A minibinder against the core-binding domain of sigma factor 54

The target is the RNA polymerase sigma factor 54 core-binding domain-containing protein of Niallia circulans, possibly just one domain of it.

Target sequence: MNNPLIEVDQYIDEKINNLIDYVKSPSGNLYDFLLEQARFLNLSTLDFKYLSYFIYTVDENGYLSQPLESICSDFHIEKEKGEFILDILHGLEPAGIGARNLQESLLIQLQRKYSDNKLAQLIITDYFNLFASKKWRLIEKKLSVSIKKIQEIKDLIETLQPRPGL

Starting binder sequence: SFARSLRKALKKVPELTEQQQQEAQFYLLFADGDEEYDEEEEEFDPEEAAAAQAAAERLAASFDNSSPEQLKQNIREVLKRYQ

The target site has a hydrophobic patch formed by L102, L106, F128, F131 and I157. To one side lie Y63, N101, P162 and R163, and to the other a basic stretch from K134 to R137. The 83-residue binder meets it mainly with helix 2 and the following loop.

All structures and binding effects here are computed rather than measured, and may be mistaken. Each trial mutates the baseline, the best design up to that point, and is compared with it. Mutated residues always belong to the binder.

(1) E23Y replaces a helix 2 glutamate that forms a salt bridge with target R163. Computed binding goes down sharply. The tyrosine lies against target Y63 and L102, while binder F26 loses touch with target F131. The new packing apparently cannot make up for the lost charge pair.

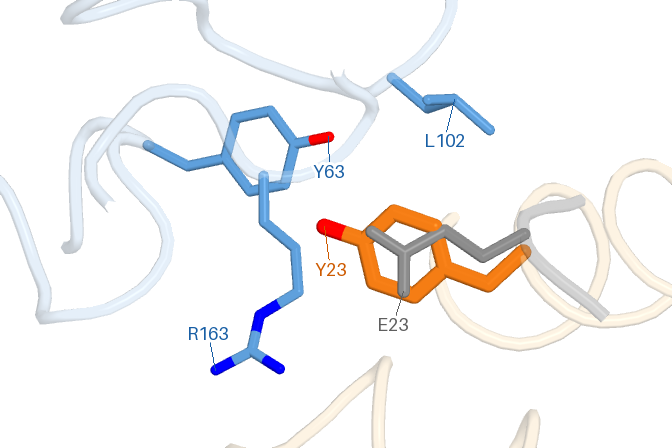
E23Y with target Y63, L102 and R163; in close-ups the old side chain is gray, the new one orange and target residues blue. The close-ups each come from a single predicted structure, whose polar contacts are dashed; the text goes by what most predictions agree on, which may be fewer bonds.

(2) F26A removes the helix 2 ring that covers the hydrophobic patch, and S66I changes a loop serine with a backbone hydrogen bond to target R163. The pair is predicted to be severely damaging, and no reliable complex emerges. Alanine probably leaves the patch unfilled, though S66I may contribute.

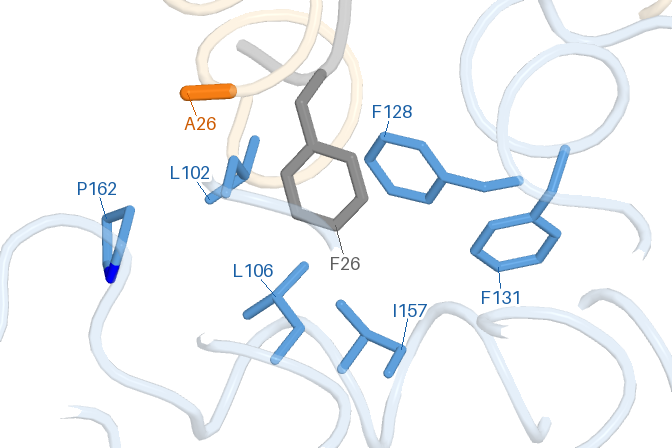
F26A with target L102, L106, F128, F131, I157 and P162.

(3) R7H, Q25L, E36A and N65T are combined. R7 in helix 1 rests on target S133, Q25 and E36 graze target A132 and K134 respectively, and N65 has no lasting contact. The variant comes out behind in the prediction. H7 hydrogen-bonds to target S133, A36 meets W136 and T65 makes a backbone bond to R163, but L25 finds no partner. Binder F26 slips off target F128 and F131, which may outweigh the gains.

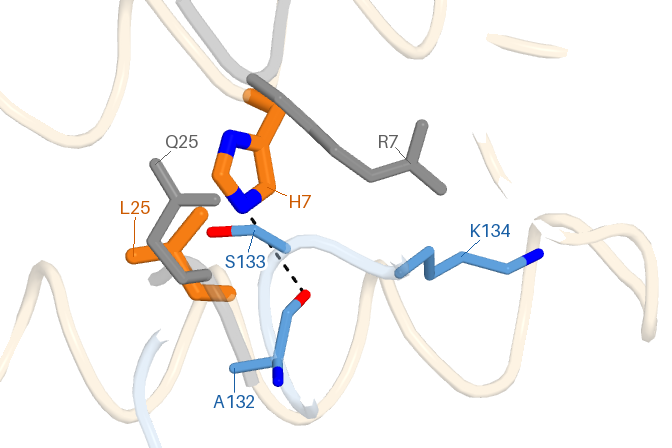
R7H and Q25L with target A132, S133 and K134.

(4) F26Q puts an amide in place of the ring on the hydrophobic patch. This is expected to be a far weaker binder, and its placement on the target is uncertain. Burying a polar group among leucines and phenylalanines is probably costly.

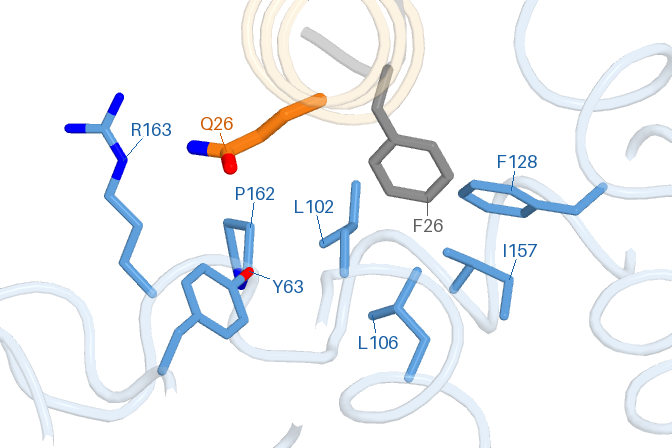
F26Q with target Y63, L102, L106, F128, I157, P162 and R163.

(5) F26N exchanges the same ring for a shorter amide. Computed binding falls steeply, again without a trustworthy binding mode. Both amides give the same result, which points to a need for nonpolar bulk here.

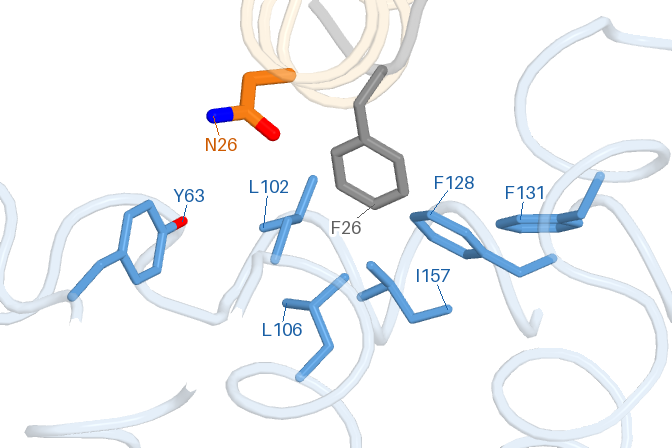
F26N with target Y63, L102, L106, F128, F131 and I157.

(6) Y37E replaces a loop tyrosine that leans on target K134. The mutation is predicted to be advantageous and enters the baseline. E37 keeps that contact and adds a backbone-to-backbone hydrogen bond with the lysine, while binder Q22 gains bonds to the backbone of target L102 and Q103. An acid plausibly suits this basic stretch, although no salt bridge appears at this stage.

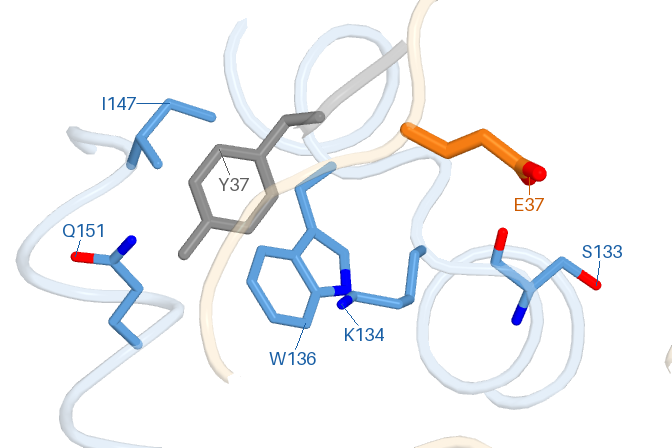
Y37E with target S133, K134, W136, I147 and Q151.

(7) E36P changes a loop glutamate that now lies against target W136 and R137 and pairs with the arginine's charge. It is predicted to be tolerated, with no clear gain, so the baseline stays. Proline touches both residues and also reaches target I147, perhaps trading the salt bridge evenly for nonpolar contact.

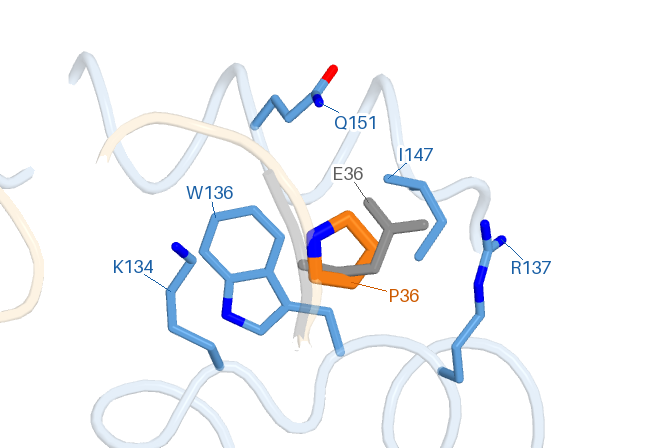
E36P with target K134, W136, R137, I147 and Q151.

(8) Q22N, E23P, F26L and F30L all alter helix 2. Q22 bonds to the backbone of target L102 and Q103, E23 pairs with R163, F26 covers the patch, and F30 lies on K154, I157 and E158. The variant comes out far behind in the prediction, with no dependable docking. Proline removes the charge pair and may disrupt the helix, but no single cause is isolated.

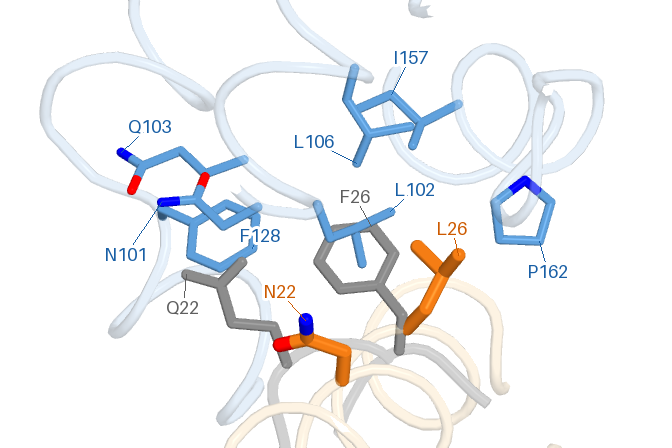
F26L and Q22N, laid onto the earlier design's pose, with target N101, L102, Q103, L106, F128, I157 and P162.

(9) D32S removes a loop aspartate's salt bridge to target K134. It is predicted to be strongly damaging. The serine only brushes the lysine, and binder Q19 and Q22 lose hydrogen bonds to target Y63 and Q103 respectively. In this baseline, K134 seems to need its acidic partner.

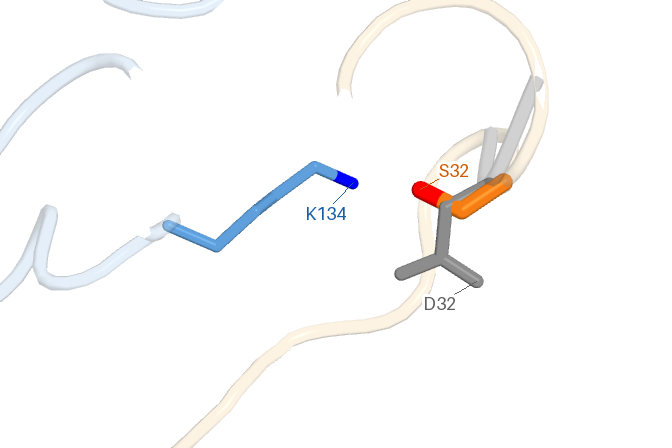
D32S with target K134.

(10) R7F changes the arginine resting on target S133, and E39D shortens a loop glutamate touching target L138. Computed binding goes down. F7 spans target A132 and S133, and D39 shifts to R137. Binder F26 and L29 lose contact with target A132 and W136 respectively, so looser helix 2 packing may be responsible.

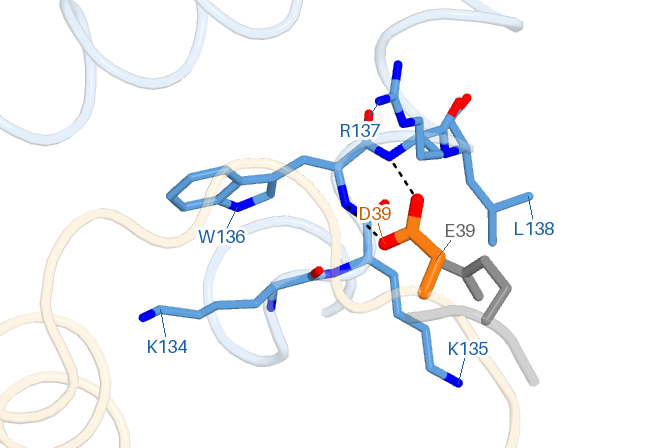
E39D with target K134, K135, W136, R137 and L138.

(11) R4Q, Q19N, D32S and E36P come together. R4 has no stable partner, Q19 hydrogen-bonds to target Y63, and D32 and E36 pair with target K134 and R137 respectively. The combination comes out ahead in the prediction and becomes the baseline. Q4 skims target S133 and K135, N19 bonds to the L102 backbone, S32 makes a backbone bond to K134, and P36 reaches I147. Binder D38 gains a bond to the target W136 backbone. Binder E37 now supplies the salt bridge to K134, which may explain why D32S is acceptable here, though no mutation can be credited alone.

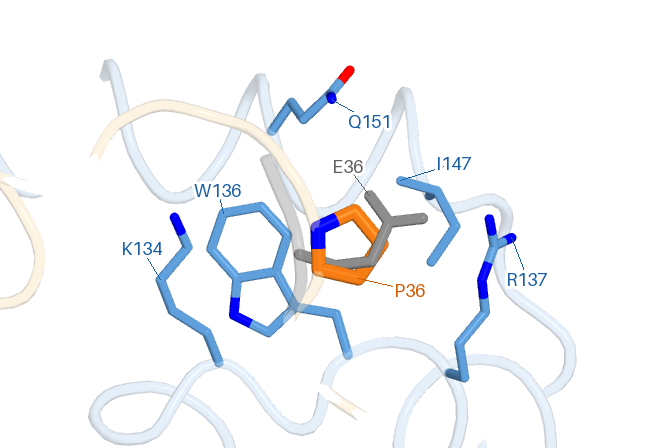
E36P with target K134, W136, R137, I147 and Q151.

(12) R7F, now alone, replaces the arginine beside target S133. Computed binding is essentially unchanged, and the mutation is not kept. The ring adds contact with target A132, while binder N19 and Q22 part from target Y63 and N101 respectively. These small changes may cancel.

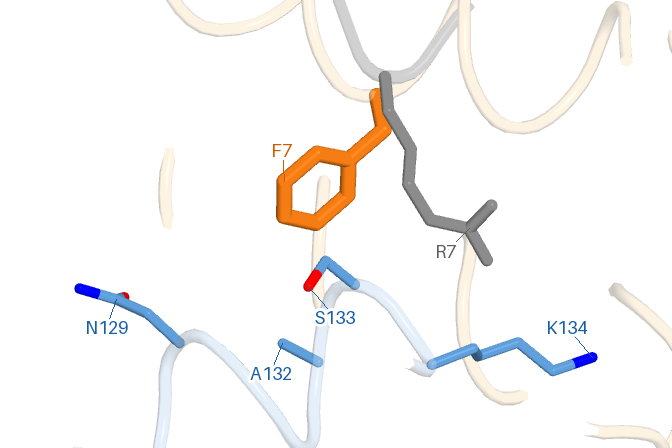
R7F with target N129, A132, S133 and K134.

(13) E39D shortens a glutamate that has no persistent target contact in this baseline. The prediction comes out level, and E39 stays. Aspartate finds no partner either, as fits a peripheral position. Neither mutation from trial 10 is costly alone here, so that loss may reflect their combination or the earlier baseline.

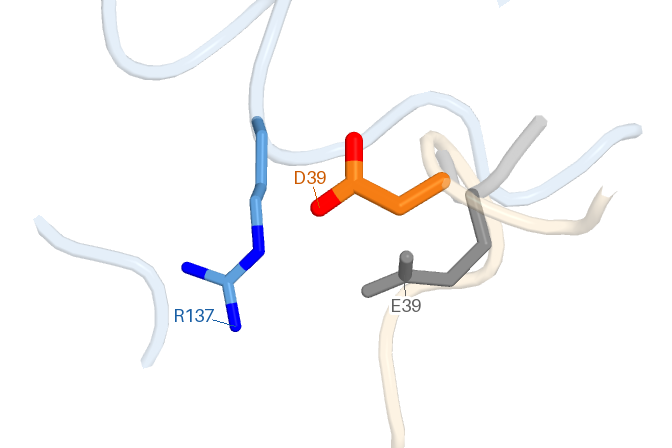
E39D with target R137.

(14) E37Y restores tyrosine where glutamate pairs with target K134, and E57Q alters a helix 3 residue away from the interface. The result is expected to be a weaker binder. Y37 keeps the backbone bond but loses the salt bridge, and binder D38 lets go of target K135 and the W136 backbone. Together with trial 6, this suggests that position 37 prefers the acid.

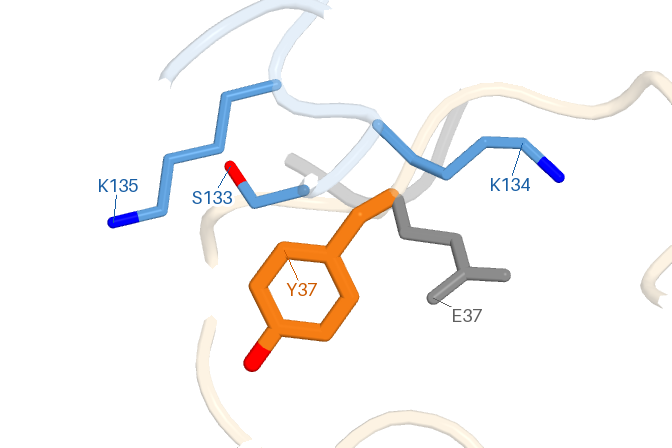
E37Y with target S133, K134 and K135.

(15) N19M replaces the asparagine bonded to the backbone of target L102, and P36W the proline against target W136, R137 and I147. Computed binding drops substantially. M19 still touches target Y63 and N101 but loses the hydrogen bond, and binder Q22 also detaches from L102. The new tryptophan misses target W136. Either the lost polar contacts or the added bulk could be the cause.

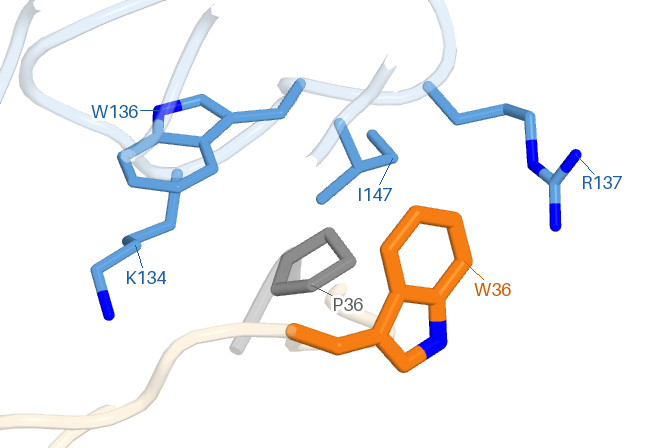
P36W with target K134, W136, R137 and I147.

(16) L29S, D38E, F63Y and L71F are combined. L29 in helix 2 sits among target F131, A132, K134 and K154, and D38 bonds to the target backbone from W136 to L138. F63 makes a backbone bond to target R163, which L71 just grazes. The set is predicted to be highly damaging. S29 forms hydrogen bonds but leaves F131, and E38 swaps its backbone bonds for a salt bridge with R137. Y63 and F71 of the binder remain by R163. The losses at positions 29 and 38 are the likeliest causes.

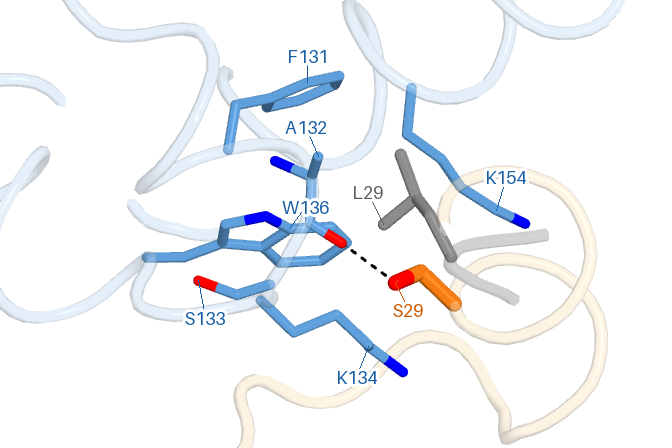
L29S with target F131, A132, S133, K134, W136 and K154.

(17) E35F replaces a loop glutamate with a backbone bond to target K134, and R76D a helix 4 arginine just within reach of target E158. The pair comes out behind in the prediction. F35 hardly meets K134, binder S32 loses its bond to that lysine, and D76 has no steady partner. The loop may be displaced, and an acid near E158 could be repelled.

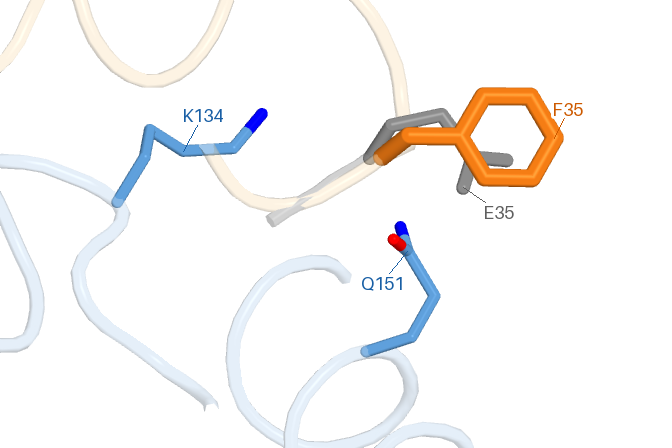
E35F with target K134 and Q151.

(18) F26L and F30L shrink the rings of helix 2. F26 currently touches target L102, L106, I157 and P162, and F30 touches K154, I157 and E158. The variant is expected to be a stronger binder and is adopted. L26 retains L102 and P162, and L30 retains K154 and E158. Binder Q22 gains a hydrogen bond to target Q103, and S32 a backbone bond to K154. Smaller nonpolar side chains may let the helix settle differently, although the thinner packing does not itself explain the gain. The collapse in trial 8 thus more likely reflects Q22N, E23P or the different baseline.

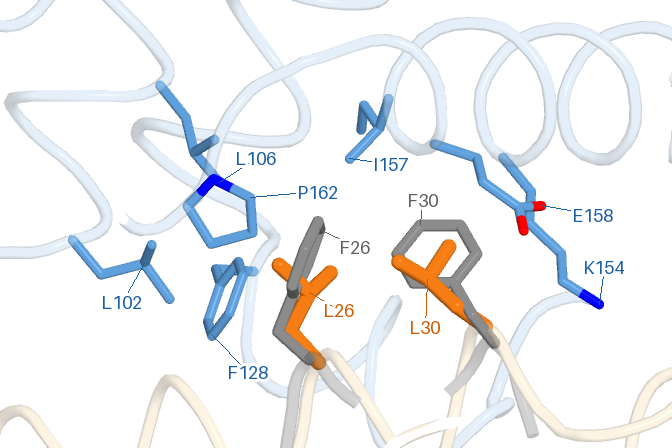
F26L and F30L with target L102, L106, F128, K154, I157, E158 and P162.

The design from trial 18 is the best overall, carrying R4Q, Q19N, F26L, F30L, D32S, E36P and Y37E. It is predicted to bind far better than the start, with a confidently modelled interface.

Final binder sequence: SFAQSLRKALKKVPELTENQQQEAQLYLLLASGDEPEDEEEEEFDPEEAAAAQAAAERLAASFDNSSPEQLKQNIREVLKRYQ

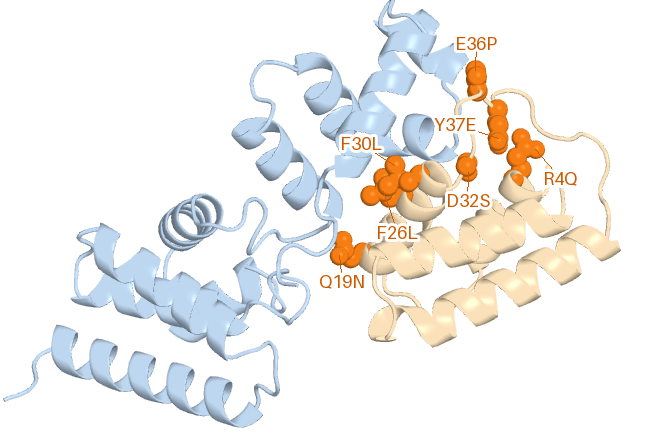
The final complex, with the target pale blue, the binder pale orange and side chains that differ from the start as orange spheres.

The predictions favor a binder with nonpolar side chains at positions 26, 29 and 30 of helix 2, facing target L102, F131 and the stem of K154. Leucine serves at each, though its advantage at 26 and 30 is shown only jointly. Around them, the predictions favor amides at 19 and 22 to hydrogen-bond with target L102 and Q103, and glutamate at 23 opposite R163.

In the loop, the favored arrangement has an acid paired with target K134, supplied by D32 or E37, and a short acid at 38 bonded to the target backbone from W136 to L138. Proline fits at 36, while positions 7 and 39 allow some variation.

The clearest things to avoid are polar residues at 26, tyrosine at 23, and leaving K134 without a salt bridge. Combined mutations also caution against alanine at 26, proline at 23, serine at 29, methionine at 19 and large rings at 35 or 36.